Interviewer: The target is a nuclear transport factor 2 family protein from Aquidulcibacter sp.

Target sequence: MTKPMMPKRELGLIALGLSLVTSPVQALTQTTMPKVTIPPTAVVTTDVAEARAAVERYFAAVDSGSAKAVRATFLPSGRIEGNLPSGFVSWTADEFAARNFRGTPPSRSPEFRRQIEWVDVAGPKSVVRITTFLGNTQAPEYFLLFKVSGEWKIGLKVF

Starting binder: MKLTREELEMLFWDLVAGNFDNPASHEFLVKAMNIDKLSDEELLKEIKEFYKKFRGEDPDIEV

Folding the sequences together gives this model.
């Protein structure tokens, strides 16, 4: 009877933050009102770009259909965890790759797309949030990554 | 192994949800979203097609 669907958790943490843009704050103690120009800060560290690239390598590996390629994007200890209708699961990267990839590149639906929503880096650690879209269905997922021996690899994928 | 309808539905959703970010699984997601339109035999067939496509296996399951 019940069709298990991925959670309908919207991006609600951020969705209601629109109110902040209606009025600039001004300093009232000056006889001359200074013009404030806030330049955009667009500094992207090599760690941010590299963590993002590690997730992009995972996408490419999935799209290749290769279990070996998918496995290679994870640390040796890498895991995939999530809530299935039957309960919580925790798979090694080897198990995940073997369950879902058989080496033939998949045909890609034009309604399928992925979006990296944000990348957060703290030293050798990163979390990357994505959304996978398939028509009107969407699934948020998280990647926890580590920089080990100069390379960013996935330690945990949460779906 | 002989499965009830409820067990078949749970298995099929487990398979589809566990492979959601793989574009090759889209055809199965569409069928899972219309699962009520599948007979027990049709649902079993889709489960077996999933195993064949992604694991090269033929599970010992019947209705």
């Amino acid at each position: 009877m019940t069709k298990p669907m991925m959670p309908k958790r919207e991006l609600g943490l951020i969705a209601l933050g629109l109110s902040l843009v209606t009025s600039p704050v001004q300093a009232l103690t000056q006889t001359t009102m200074p013009k404030v120009t806030i330049p955009p800060t667009a500094v992207v560290t090599t760690d941010v770009a590299e963590a993002r690239a590690a997730v992009e390598r995972y996408f490419a590996a999935v799209d290749s259909g290769s279990a070996k390629a998918v496995r290679a994007t994870f640390l040796p200890s890498g895991r995939i965890e999530g809530n299935l209708p039957s309960g919580f699961v925790s798979w090694t990267a080897d198990e995940f790759a073997a369950r879902n990839f058989r080496g033939t590149p998949p045909s890609r639906s034009p309604e399928f797309r992925r979006q990296i929503e944000w990348v957060d880096v703290a030293g050798p650690k990163s979390v990357v949030r994505i959304t996978t879209f398939l028509g009107n269905t969407q699934a948020p997922e998280y990647f926890l990554l580590f920089k080990v021996s100069g390379e960013w690899k996935i330690g945990l994928k949460v779906f | 192994m002989k499965l009830t309808r409820e067990e078949l539905e749970m298995l099929f959703w487990d398979l589809v949800a566990g492979n959601f970010d793989n574009p090759a699984s889209h055809e199965f997601l569409v069928k899972a979203m219309n699962i009520d339109k599948l007979s027990d035999e049709e649902l079993l067939k889709e489960i077996k097609e999933f195993y064949k496509k992604f694991r090269g296996e033929d599970p010992d399951i019947e209705v």

Designer: Every structure and binding effect here is a model's prediction, with nothing measured.

Interviewer: Binder D14 hydrogen-bonds to target S86 and rests against L84. Binder N19 touches target N100, while G18 and F50 only graze the target. Does D14E/G18D/N19M/F50I loosen the hold?

Designer: Yes, the predicted hold is greatly reduced, and no reliable pose emerges. Lengthening D14 or crowding the space at G18 could be responsible, but the swaps can't be separated.

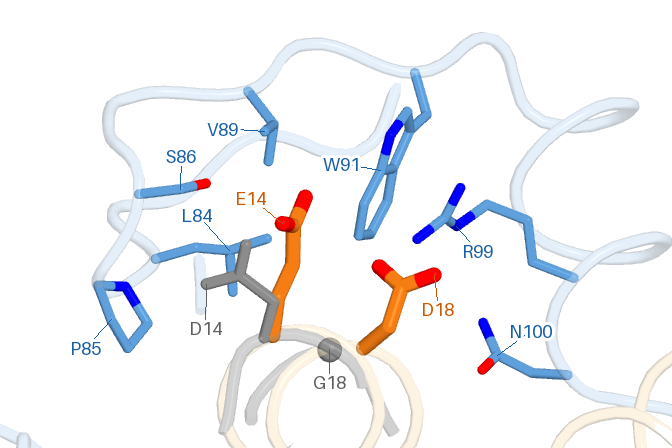
D14E and G18D, overlaid on the earlier pose near target L84, S86 and W91, with old side chains gray, new ones orange and target residues blue. Throughout, dashed lines are the polar contacts of just the one model drawn; the description keeps to bonds found in a majority of the models.

Interviewer: Binder R55, in helix 3, lies against target R99 and hydrogen-bonds to its backbone. If I introduce R55N, does binding go down?

Designer: Yes, predicted binding drops sharply. The binder's N55 makes a backbone hydrogen bond to target R102 instead. Asparagine is probably too short to preserve the original contacts.

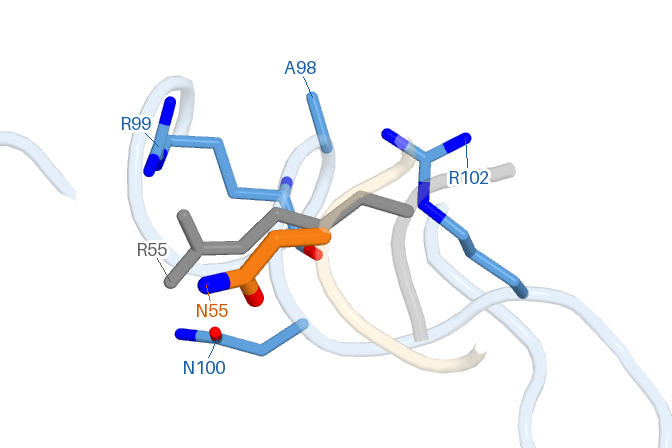
R55N beside target R99, N100 and R102.

Interviewer: Binder A17 brushes target L84 and F159. Binder N22 touches target V62 and F101 and bonds to N100's backbone, while binder A24 and L29 meet target P106 and L134 respectively. Classify A17L/N22L/A24E/L29I: enhancing, reducing or neutral?

Designer: Strongly affinity-reducing in the prediction, with no trustworthy pose. Leucine can't supply N22's side-chain hydrogen bond, though any of these swaps might contribute.

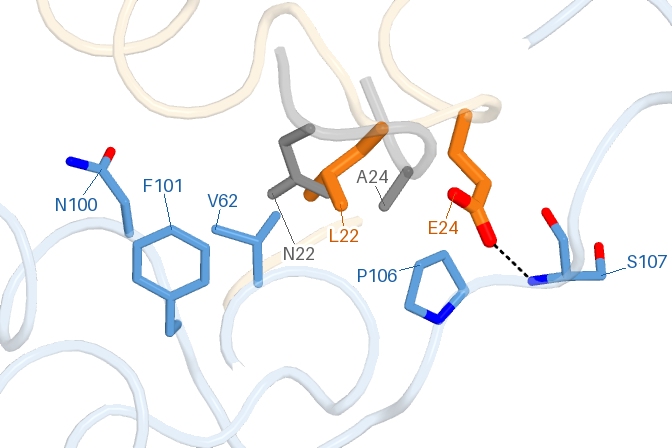
N22L and A24E, overlaid near target V62, N100 and P106.

Interviewer: Back to binder R55 and its bond to target R99. Does R55Y leave binding intact?

Designer: No, it badly impairs modelled binding. Tyrosine still leans on R99, but the hydrogen bond disappears and the binder shifts. Bulk alone apparently can't replace arginine.

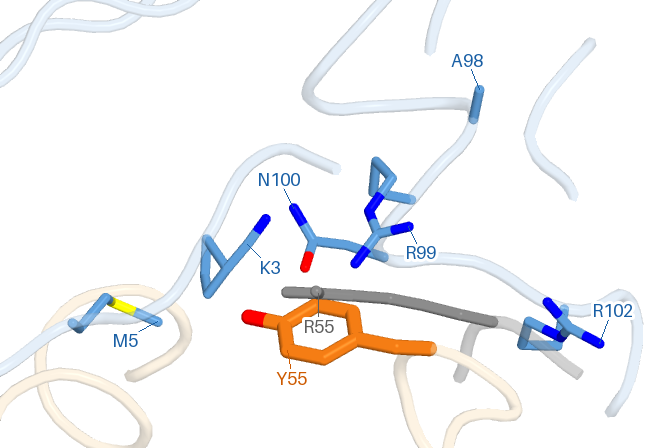
R55Y near target A98, R99 and N100.

Interviewer: Binder L15, in helix 1, has no consistent contact with the target. Is the binder improved by L15Q?

Designer: It appears so in the model. Glutamine hydrogen-bonds to target R99, probably because its amide offers arginine a partner that leucine cannot. This candidate becomes the running best.

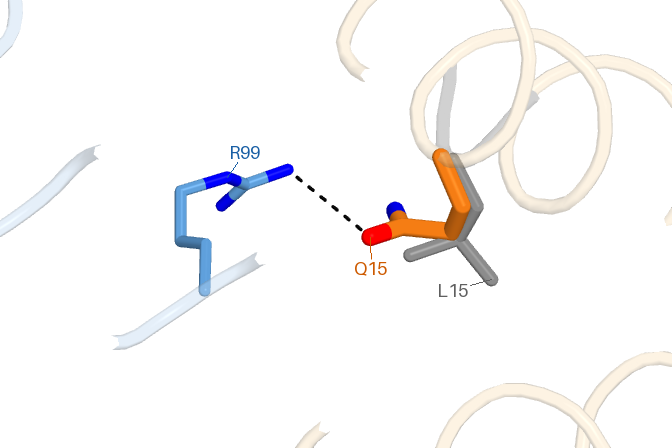
L15Q beside target R99.

Interviewer: Binder loop residue D21 forms a salt bridge with target K157 and hydrogen bonds with Y58 and R114. Binder D14, L29 and R55 engage target S86, L134 and R99 respectively. Weaker or stronger with D14S/D21K/L29I/R55P?

Designer: Much weaker, the model predicts, and it finds no dependable pose. Lysine would face the target's positive K157, and proline could disrupt binder helix 3, but neither effect is isolated.

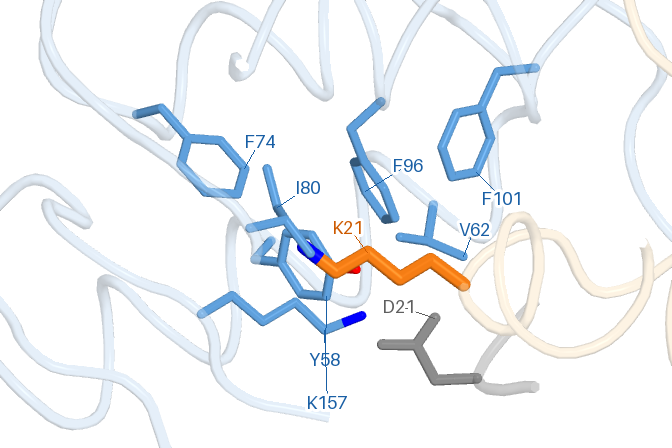
D21K, overlaid on the earlier pose near target Y58 and K157.

Interviewer: Binder H26, in helix 2, sits against target F112 and L134. Does H26F reduce the hold?

Designer: Yes, the computed hold falls steeply, leaving no credible pose. Those hydrophobic neighbours ought to suit phenylalanine, so the contacts don't explain it.

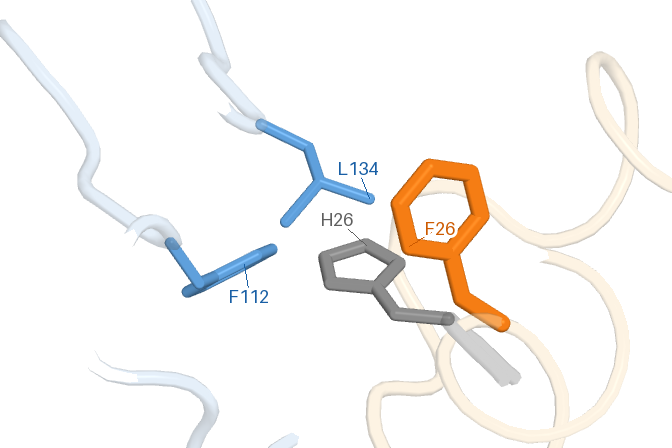
H26F with target F112 and L134.

Interviewer: Binder F20 covers target T132, T137 and A139, and binder H26 still meets target F112 and L134. Binder A17 skims target L84 and F159, and binder K52 skims target R102. If I introduce A17M/F20L/H26F/K52E, does binding go down?

Designer: No, predicted binding goes up. Binder M17 reaches target P85, and binder L20 contacts target L134 and A139. Binder F26 spreads over target S109, E111, L134 and G135. Binder E52 gains a salt bridge and a backbone hydrogen bond with target R102.

Since H26F fares poorly alone, context matters. Perhaps the smaller L20 makes room for it, though no single swap can take the credit. All four join L15Q in the running best.

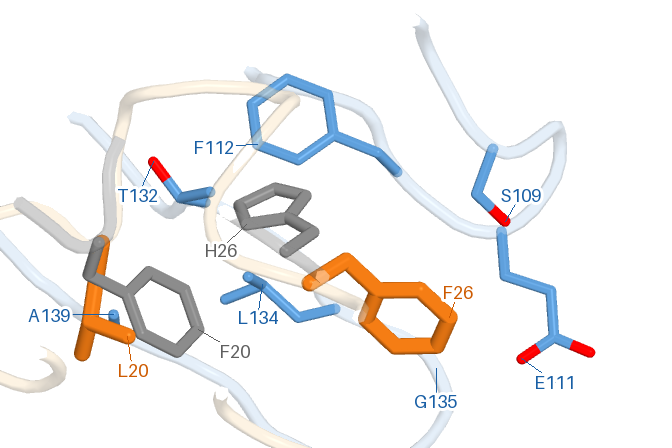
F20L and H26F among target S109, E111, L134 and A139.

Interviewer: Binder E52 now has that salt bridge and backbone bond to target R102. How would you classify E52D?

Designer: About neutral for predicted affinity. The shorter aspartate keeps the backbone bond but loses the salt bridge, suggesting the bridge is dispensable. The running best retains E52.

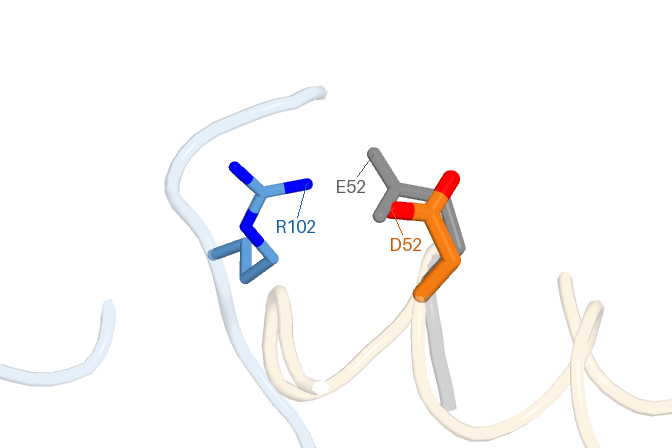
E52D beside target R102.

Interviewer: Binder D14 touches target L84 and bonds to both the side chain and backbone of S86. Does D14P leave binding intact?

Designer: No, modelled binding is severely impaired, with no convincing pose. Proline lacks the carboxylate for those bonds and may also kink binder helix 1.

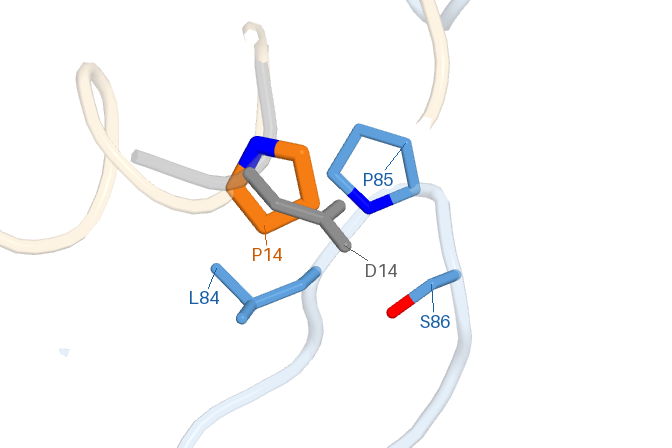
D14P, overlaid on the earlier pose by target L84, P85 and S86.

Interviewer: Binder D36, in helix 2, forms a salt bridge with target K3. Is the binder improved by D36W?

Designer: It appears not; predicted binding worsens greatly. Tryptophan finds no lasting contact, and binder N19, L20 and D21 each lose an interaction. The charge pair may help seat the whole binder.

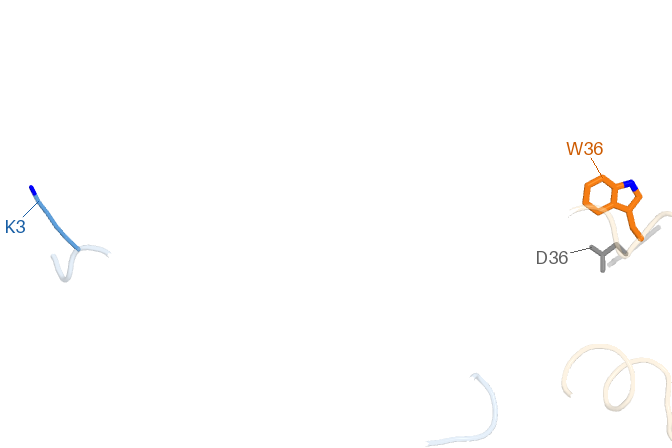
D36W near target K3.

Interviewer: Binder R55 still bonds to the backbone of target R99. Weaker or stronger with R55Q?

Designer: Weaker in the prediction, so R55 stays. Glutamine remains against R99 but, like asparagine and tyrosine, misses the hydrogen bond. That bond seems worth the cost of putting two positive charges close together.

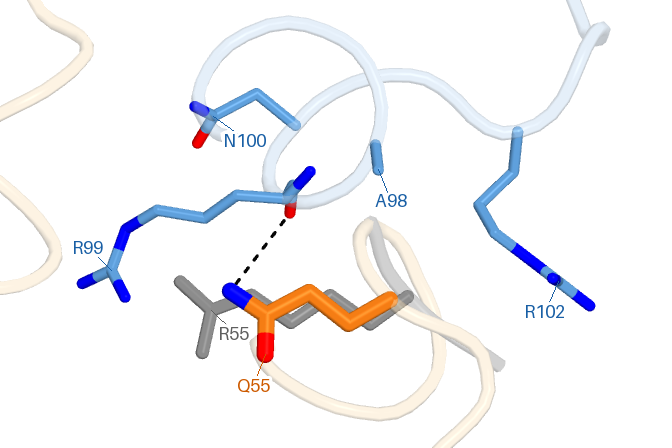
R55Q near target R99 and R102.

Interviewer: Binder M10 and M17 both touch target P85, with M10 also on S86. Binder L20 meets target L134 and A139, and binder R55 holds target R99. Does M10K/M17G/L20Q/R55N reduce the hold?

Designer: Yes, the expected hold is far weaker. The binder shifts, its K10 and G17 miss target P85, and its Q20 trades target L134 for F159. Binder D14 also loses its bonds to target S86. Reduced hydrophobic packing may contribute, but R55N is already damaging by itself in the starting design.

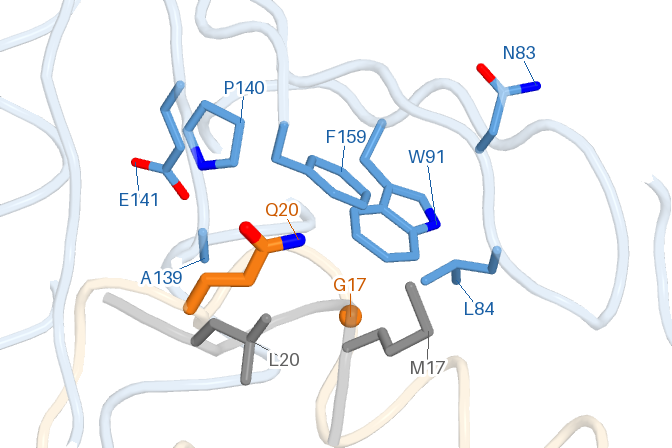
L20Q and M17G near target L84, W91, A139 and F159.

Interviewer: Take binder D14 again, bonded to target S86. If I introduce D14G, does binding go down?

Designer: Yes, computed binding plunges and the pose becomes uncertain. Glycine, like proline, removes the carboxylate and is poor in helices, so lost bonds and a less stable helix are both plausible causes.

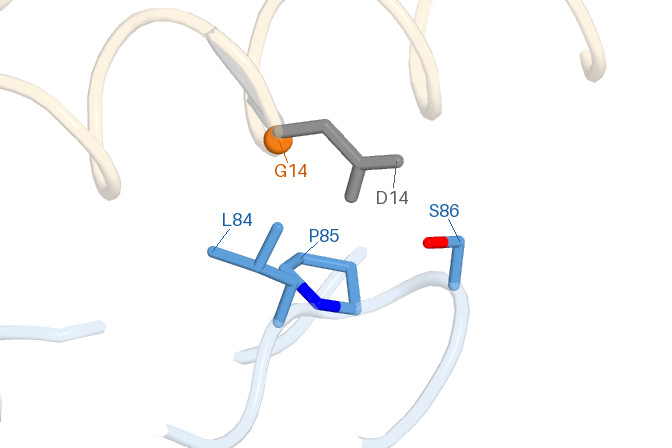
D14G, overlaid on the earlier pose beside target L84 and S86.

Interviewer: Binder E9, in helix 1, only just reaches target K3. Is E9W enhancing, reducing or neutral?

Designer: Strongly affinity-reducing by prediction, with no settled pose. So faint a contact hardly explains that, although losing a negative charge near K3 might matter.

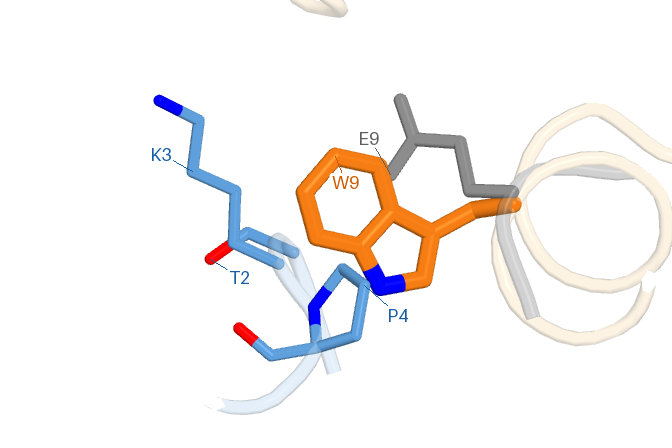
E9W, overlaid on the earlier pose near target T2, K3 and P4.

Interviewer: Binder F54, in helix 3, rests on target N100. Does F54N leave binding intact?

Designer: No, predicted binding suffers heavily, and the binder can't be placed reliably. A small amide probably can't replace the ring's broad packing surface. The running best is unchanged.

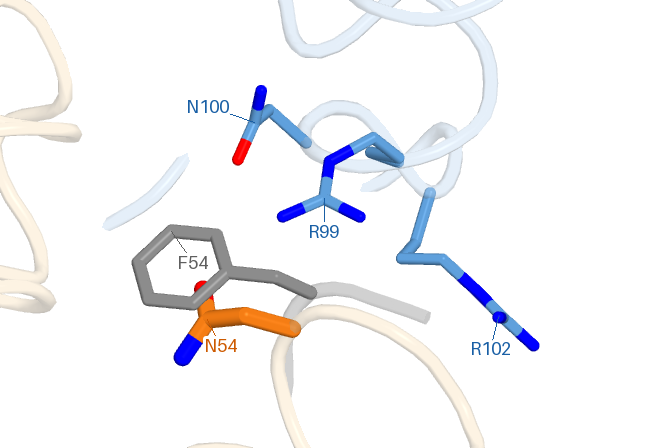
F54N near target R99, N100 and R102.

Interviewer: Which design comes out best overall?

Designer: The one carrying L15Q/A17M/F20L/H26F/K52E. It is predicted to bind far better than the starting binder, with a confidently modelled interface.

Final binder: MKLTREELEMLFWDQVMGNLDNPASFEFLVKAMNIDKLSDEELLKEIKEFYEKFRGEDPDIEV

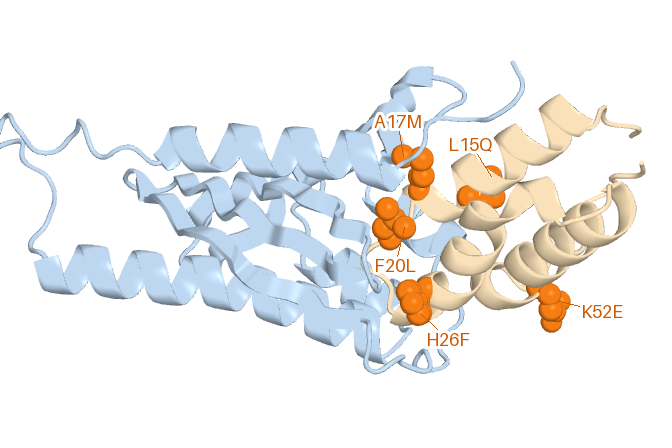
The final complex, with the target pale blue, the binder pale orange and side chains that differ from the start as orange spheres.

Interviewer: What does this target want from a binder?

Designer: The predictions favor well-placed polar anchors: binder D14 for target S86, binder D36 for target K3, and binder Q15 and R55 for target R99. Binder D21 also pairs with target K157 and Y58, though it is never swapped alone. Binder position 52 accepts either acidic residue opposite target R102.

Around those anchors, they favor hydrophobic packing: binder M10 and M17 on target P85, binder L20, F26 and L29 around target L134, and binder F54 on target N100. Support for M17, L20 and F26 comes only as a group with E52.

They disfavor proline or glycine at binder position 14, tryptophan at 9 or 36, asparagine at 54, replacements that lose R55's hydrogen bond, and H26F without its accompanying swaps.